# Designing a minibinder for a ketosteroid isomerase homolog

How does a small protein cover a greasy patch bordered by charged side chains and exposed backbone? That is the problem at this site on a ketosteroid isomerase homolog from Mesorhizobium. Nothing here is measured: all structures and binding effects are a model's predictions.

Target sequence: MSSFAEFMERREAAAEAYVRGRSDKVEAMASETEPSTFFGPDGKVLAGRSAIVASYQAGASRFGSDGESRLDVMQSAEGGDIAYWCGIQRAIVEMDGKAVPMNLRVTELFRREDGDWRLVHRHADFLRE

Starting binder, 63 residues: MLIGIILTEDGKEIRILLERNDDGEYDYVVKYMGKERRVDADADNSMYAILDLIAEVLSEDDD

Co-folded model of the target and the binder:
């Protein structure tokens, strides 16, 4: 069983793959249980694995292969079967051949499911630089 | 309402706003270097619509 700190390396790799158009790693981290919730920077709420996975797939289908993502973790903690991180995600996504910057304030909550960490809640909004 | 600011490498601002129009509906608006693009905030997949607006206002800088 990996520590949450070790898991966060996989979480960062999944985010990089996602902004490069590959959603398989973020889909594998989605919780298999309900409720799962995403609060997006568009001010909208997605609830449940199906809606969340569909959103990942829609985004990945729009992203080219040259994106970048970094998670600047400001806080994280693990207690029993619950863990979280919060901080800044700084990303560049490729949209229709253009490099598009996207900087987000992010909080994510994880629950241990079947011996691994699964994302149960993500809250993100645009950073005001 | 300003909801985001991205600073480019040369210090210019990409501003992301939520604006209420005269009909009482909301648009996402992106402004950059005198350019402006907007989309209905109720559009499906509106997060990606915002990214499209950013791409649109940046497109002339790649010429």
């Amino acid at each position: 069983m990996s520590s949450f700190a070790e898991f966060m390396e996989r979480r960062e790799a999944a985010a990089e793959a996602y902004v490069r158009g590959r959603s398989d790693k973020v889909e594998a981290m989605a919780s298999e249980t309900e409720p799962s919730t995403f609060f997006g920077p568009d001010g909208k709420v997605l609830a449940g694995r199906s809606a969340i996975v569909a959103s990942y797939q829609a985004g990945a289908s729009r992203f080219g292969s040259d994106g970048e993502s970094r998670l600047d973790v400001m806080q994280s903690a693990e207690g029993g079967d619950i863990a979280y991180w919060c901080g800044i995600q700084r990303a560049i996504v490729e949209m229709d051949g253009k490099a598009v910057p996207m900087n987000l304030r992010v909080t994510e909550l994880f629950r241990r499911e079947d011996g691994d960490w699964r994302l149960v809640h993500r809250h993100a909004d645009f950073l005001r630089e | 309402m300003l909801i985001g600011i991205i600073l480019t490498e040369d210090g210019k601002e990409i501003r992301i706003l939520l604006e209420r129009n005269d009909d009482g509906e909301y648009d996402y608006v992106v402004k950059y270097m005198g350019k402006e693009r907007r989309v209905d905030a109720d559009a499906d997949n509106s997060m990606y619509a915002i990214l499209d607006l950013i791409a649109e206002v940046l497109s002339e800088d790649d010429d």

Each round makes one or more substitutions in the parent, the best design so far.

## The helix and the edge strand

Binder Asp52 forms a salt bridge with target Arg62 near target Asp96, while binder Leu58 grazes the target's Lys98, Ala99 and Pro101. How does changing aspartate 52 to tryptophan and leucine 58 to tyrosine look for binding? Poor: predicted binding deteriorates. The model finds no reliable placement, perhaps because of the added bulk or the missing salt bridge.

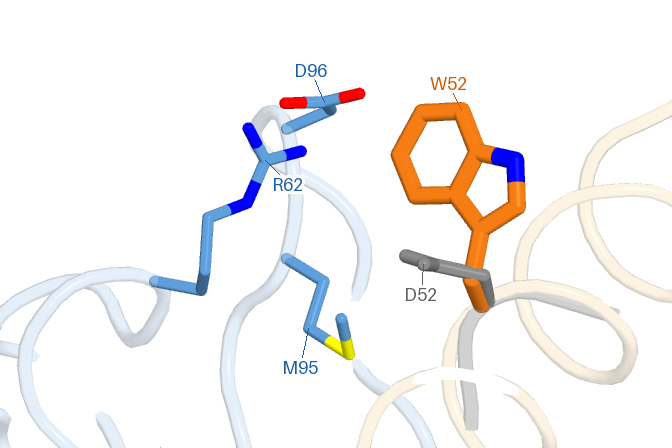
Aspartate 52 to tryptophan, with the old side chain gray, the new one orange, and target Arg62, Met95 and Asp96 blue. Here and below, any dashes link polar atoms that lie close in one sampled model; the discussion ignores those that don't recur across predictions.

On the binder's first strand, Leu7 rests against target Glu129. What affinity change is expected from leucine 7 to glutamate? None to speak of. A new backbone hydrogen bond to Glu129 may offset repulsion between the two acids.

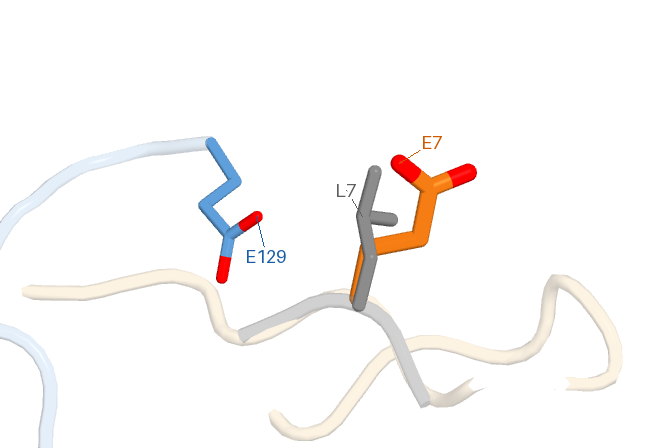
Leucine 7 to glutamate, beside target Glu129.

## The helix at the hydrophobic patch

Binder Leu51 nestles against the target's Phe63, Met95 and Met102, with binder Leu58 at the rim. Do leucine 51 to valine and leucine 58 to glycine favor complex formation? They strongly disfavor it in the model. No dependable pose emerges; both remove hydrophobic surface, and glycine may loosen the helix.

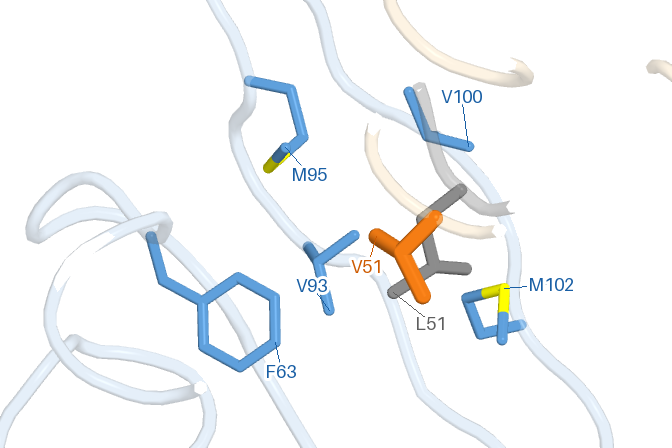
Leucine 51 to valine, with target Phe63, Val93, Met95, Val100 and Met102.

Binder Asp62, in a loop, has no lasting target contact. Does pairing aspartate 62 to glutamate with leucine 51 to valine strengthen the hold? No, predicted binding weakens. Valine touches the target's Met95, Val100 and Met102 but misses Phe63, a plausible cost, although binder Ser59 now meets target Lys98.

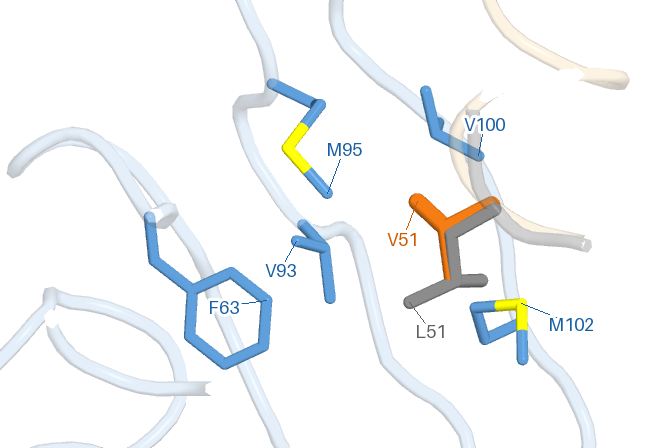
Leucine 51 to valine, facing target Phe63, Val93, Met95, Val100 and Met102.

At the same patch, does leucine 51 to glutamate make a weaker binder? Yes, far weaker by prediction. The pose is uncertain, but burying a charge among nonpolar side chains is probably expensive.

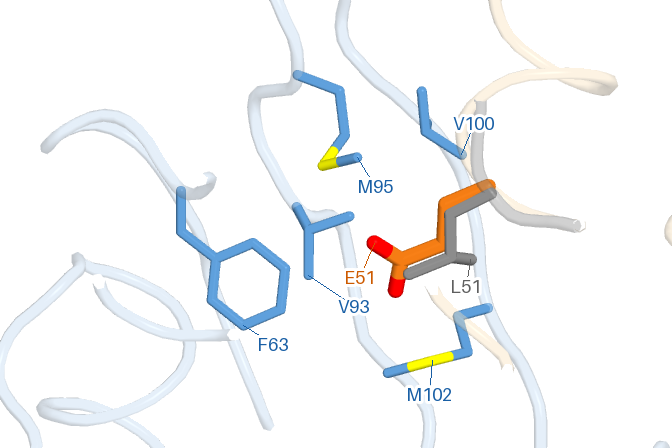
Leucine 51 to glutamate, overlaid on the parent's pose, with target Phe63, Val93, Met95, Val100 and Met102.

Is leucine 51 to phenylalanine, offering that patch an aromatic ring, an improvement? No, a predicted regression. The model cannot place it reliably. Hydrophobicity alone seems insufficient, and leucine's shape probably matters.

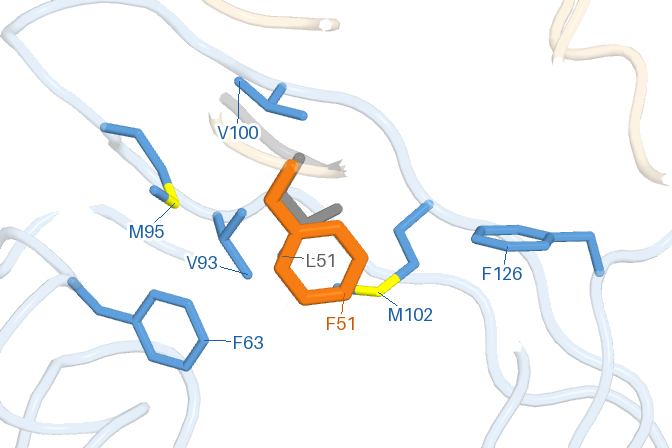
Leucine 51 to phenylalanine, with target Phe63, Val93, Met95, Val100, Met102 and Phe126.

## The strand pairing and the start of the helix

Binder Gly4 skims the target's Phe126, Leu127 and Arg128. Neighboring Ile5 pairs its backbone with target Leu127 and Glu129 and leans on Arg128. How do glycine 4 to alanine and isoleucine 5 to glutamate look? Poor, with computed binding falling. Alanine meets Phe126, but glutamate keeps only the Glu129 pairing, suggesting a loosened strand.

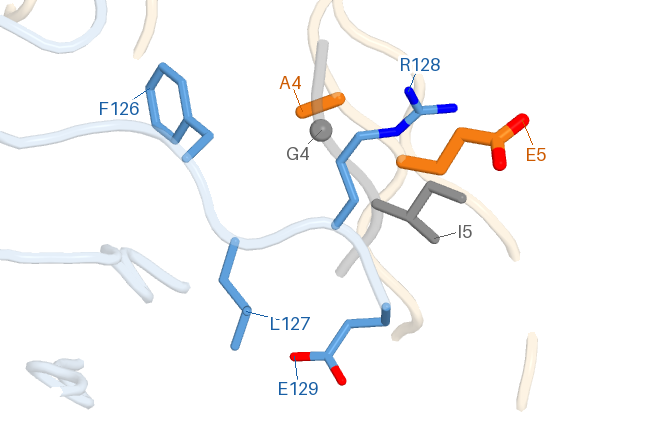
Glycine 4 to alanine and isoleucine 5 to glutamate, with target Phe126 through Glu129.

Binder Ala49 sits on the helix without a steady target partner. What should alanine 49 to glutamate do to affinity? The model predicts an increase. Glutamate forms a salt bridge with target Arg62, the likely source of the gain, and binder Tyr48 now also contacts that arginine. This variant becomes the parent.

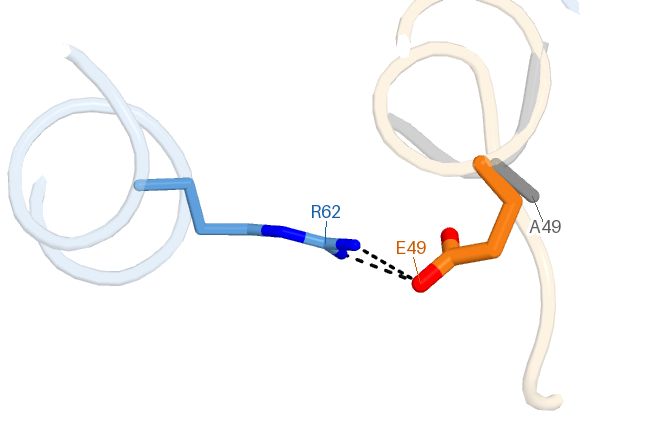
Alanine 49 to glutamate, beside target Arg62.

Binder Tyr48 hydrogen-bonds to the target's Tyr18 and Ser55 backbone, and lies against its Ala58, Gly59, Arg62 and Phe63. Does tyrosine 48 to tryptophan favor the complex? No, the prediction disfavors it. Tryptophan keeps most of the packing but neither hydrogen bond, so the hydroxyl appears important.

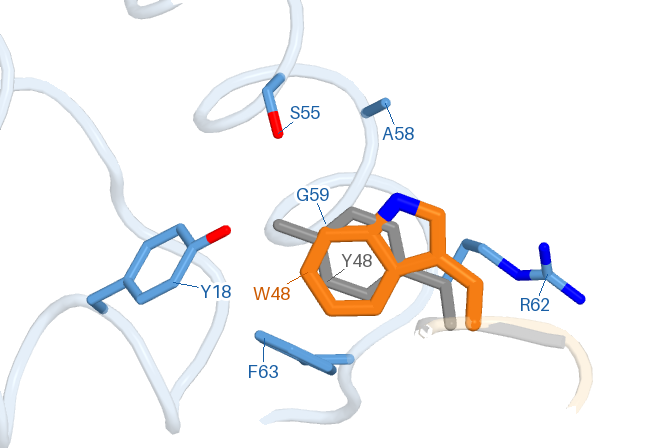
Tyrosine 48 to tryptophan, with target Tyr18, Ser55, Ala58, Gly59, Arg62 and Phe63.

## The sheet and the rim

On the binder's second strand, Ile14 only brushes target Pro101. Does isoleucine 14 to asparagine tighten the hold? No, modelled binding gets much weaker. Asparagine finds no steady target partner, and binder Leu2 and Ile5 lose their backbone bonds to the target. Isoleucine may brace the neighboring strand.

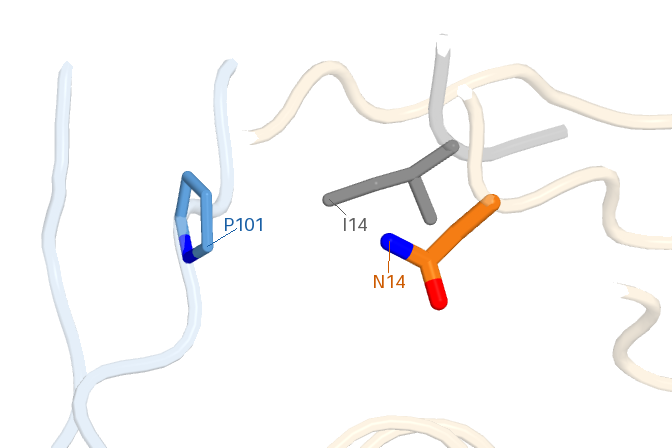
Isoleucine 14 to asparagine, near target Pro101.

Binder Gly4 lies beside target Phe126 through Arg128. Does glycine 4 to leucine weaken binding? Yes, the predicted loss is large. No trustworthy pose results, possibly because leucine crowds the paired strands.

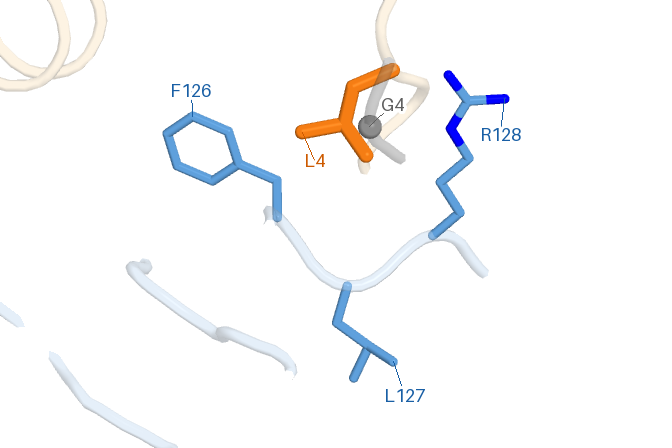
Glycine 4 to leucine, with target Phe126, Leu127 and Arg128.

The binder's loop residue Ser59 lightly touches target Lys98. Is serine 59 to tryptophan an improvement? Predicted binding is neither better nor worse. Tryptophan rests on Lys98 and hydrogen-bonds to target Ala99's backbone, and binder Leu58 reaches target Pro101. However, binder Tyr48 loses contact with target Ala58 and Arg62, perhaps cancelling the gains.

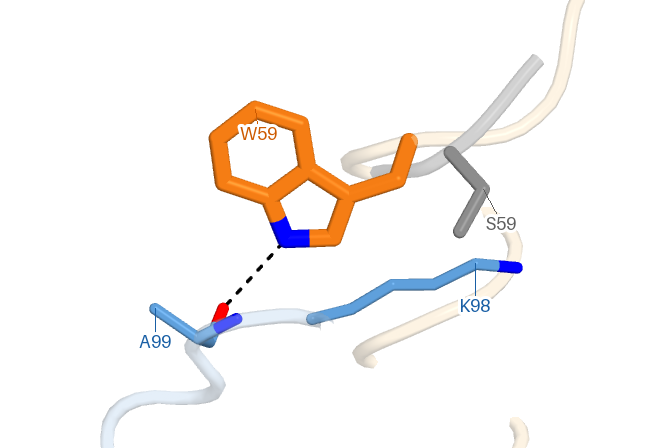
Serine 59 to tryptophan, with target Lys98 and Ala99.

Binder Ile3 grazes the target's Pro41, Phe126 and Arg128. How does isoleucine 3 to tyrosine look? Very poor: computed binding drops sharply. Tyrosine hydrogen-bonds to the backbone of target Pro41, Asp42 and Gly43, but bonds to target Lys44 rearrange and binder Ile5 unpairs from target Leu127. The new bonds may come at the strand's expense.

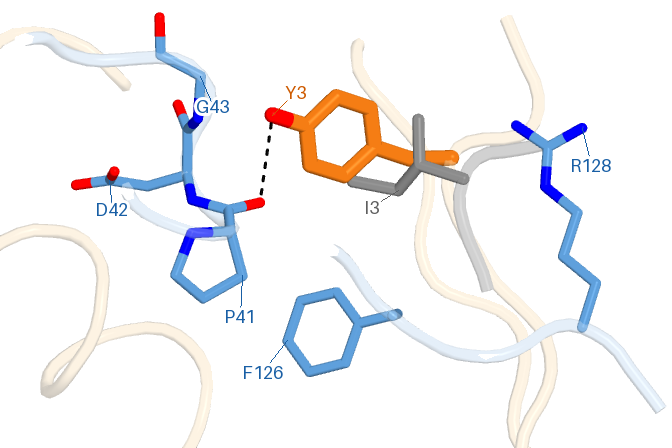
Isoleucine 3 to tyrosine, with target Pro41, Asp42, Gly43, Phe126 and Arg128.

## Polar contacts around the helix

Binder Asp44 brushes target Lys44, and binder Asp52 pairs with target Arg62. What is expected from aspartate 44 to leucine plus aspartate 52 to asparagine? A decrease in predicted affinity. Both new residues make only glancing contacts. The lost salt bridge is a plausible cause, though this round cannot isolate it.

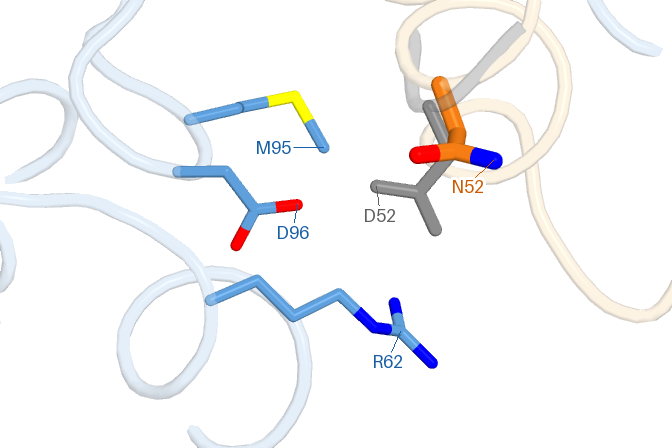
Aspartate 52 to asparagine, with target Arg62, Met95 and Asp96.

Binder Tyr28 touches target Asp42 and hydrogen-bonds to its backbone; binder Ala55 skims the target's Met95, Lys98 and Val100. Do tyrosine 28 to glutamate and alanine 55 to serine favor the complex? The model strongly disfavors it and settles on no convincing pose. Placing an acid near target Asp42 may contribute.

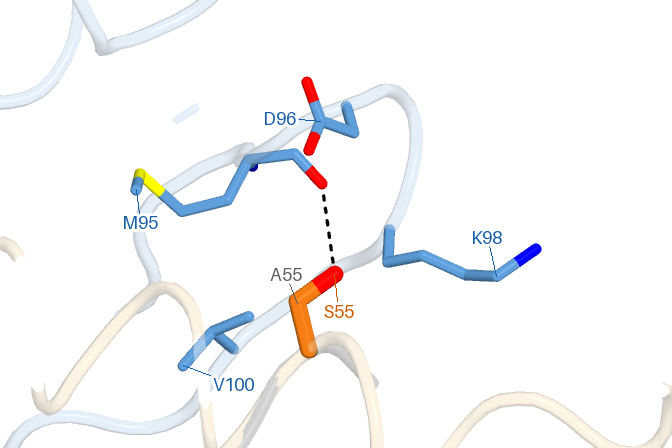
Alanine 55 to serine, with target Met95, Asp96, Lys98 and Val100.

## Along the edge strand

Binder Ile6 rests on target Pro101, and the binder's own Asp42 makes a backbone hydrogen bond to target Lys44. Do isoleucine 6 to glutamine and aspartate 42 to glutamate strengthen the hold? Yes, predicted binding strengthens, and both enter the parent.

Glutamine keeps the Pro101 contact and hydrogen-bonds to the backbone of target Asn103 and Leu127. Glutamate scarcely reaches Lys44, but binder Ala41 and Ser46 now bond to it, and binder Ile14 settles against Pro101. Glutamine's amide is an attractive explanation, though either substitution could contribute.

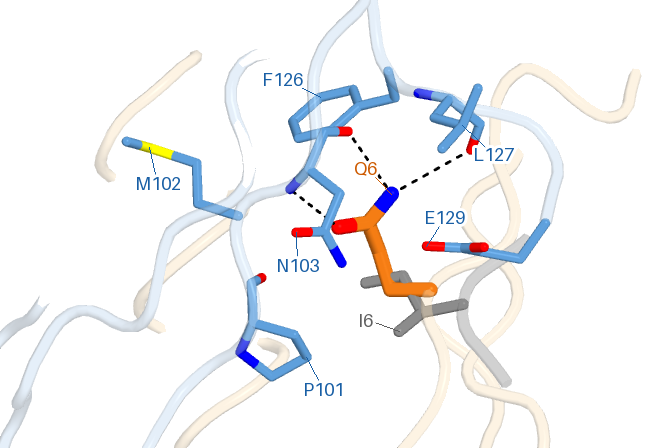
Isoleucine 6 to glutamine, with target Pro101, Met102, Asn103, Phe126, Leu127 and Glu129.

Binder Ile5 pairs with target Leu127 and Glu129 and touches Arg128. Does isoleucine 5 to valine make a weaker binder? Not weaker, just about equivalent in the model, so the parent stays. Some contacts shift elsewhere, but these persist, probably because valine also suits a strand.

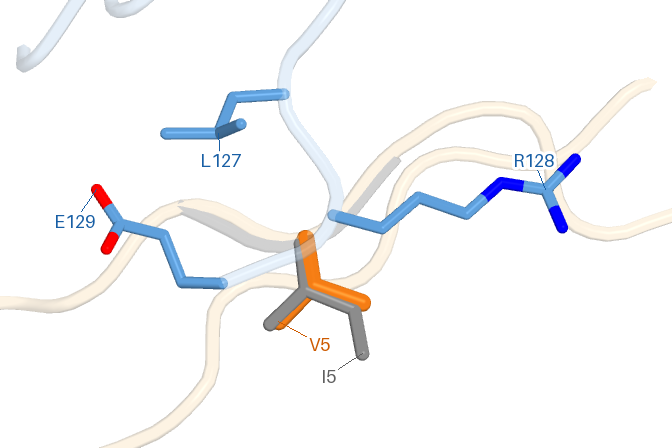
Isoleucine 5 to valine, with target Leu127, Arg128 and Glu129.

Binder Gly4 still skims target Phe126 through Arg128. Is glycine 4 to alanine an improvement by itself? No, a computed regression. Alanine and binder Leu51 gain contact with Phe126, but the binder's helix loses contacts with target Ala58, Met95 and Val100. Even a methyl group may shift the fit.

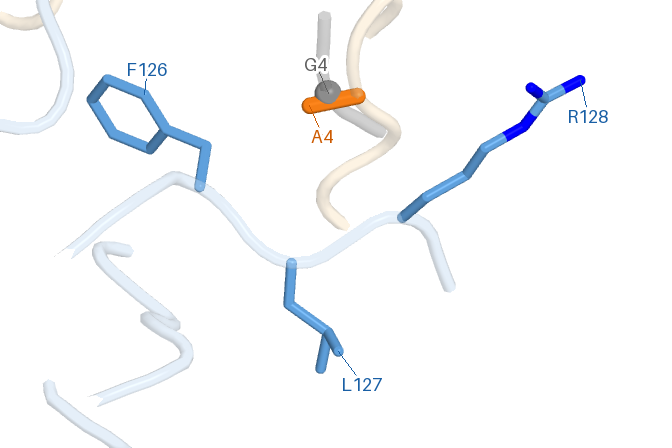
Glycine 4 to alanine, with target Phe126, Leu127 and Arg128.

Binder Leu2 makes a backbone hydrogen bond to target Arg128, and binder Ile14 lies against target Pro101. How do leucine 2 to glutamine and isoleucine 14 to lysine look? Very poor, with predicted binding much reduced. There is no reliable pose to explain why, though the result echoes the earlier polar substitution at position 14.

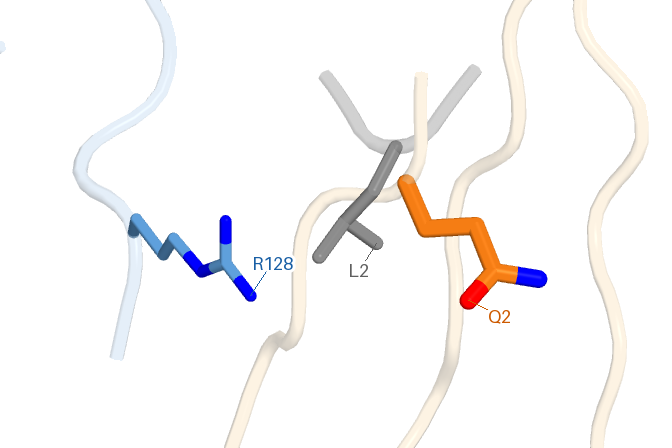
Leucine 2 to glutamine, beside target Arg128.

## The whole interface

The best design carries alanine 49 to glutamate, isoleucine 6 to glutamine and aspartate 42 to glutamate. Its predicted binding is far better than the starting design's, and its interface is modelled with confidence.

Final sequence: MLIGIQLTEDGKEIRILLERNDDGEYDYVVKYMGKERRVDAEADNSMYEILDLIAEVLSEDDD

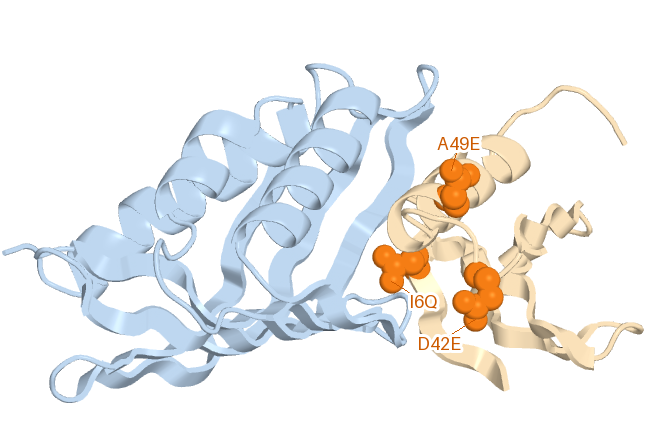
The final complex, with the target pale blue, the binder pale orange, and side chains that differ from the start as orange spheres.

On the binder's helix, the predictions favor leucine at 51 for the hydrophobic patch, tyrosine at 48 for hydrogen bonds to target Tyr18 and Ser55, and acids at 49 and 52 for target Arg62. Binder Tyr28, Ser46 and Met47 hold target Asp42 in the model, although none is varied alone.

On the binder's sheet, they favor intact backbone pairing with target Leu127 and Glu129, with glycine at 4, isoleucine or valine at 5, and hydrophobic isoleucine at 14. Glutamine at 6, favored together with glutamate at 42, reaches further target backbone.

The predictions argue against charge or a different size at 51, tryptophan at 48, added bulk at 3 or 4, and polar residues at 14. New contacts appear to be worth little when they disturb the paired strand or the seating of the helix.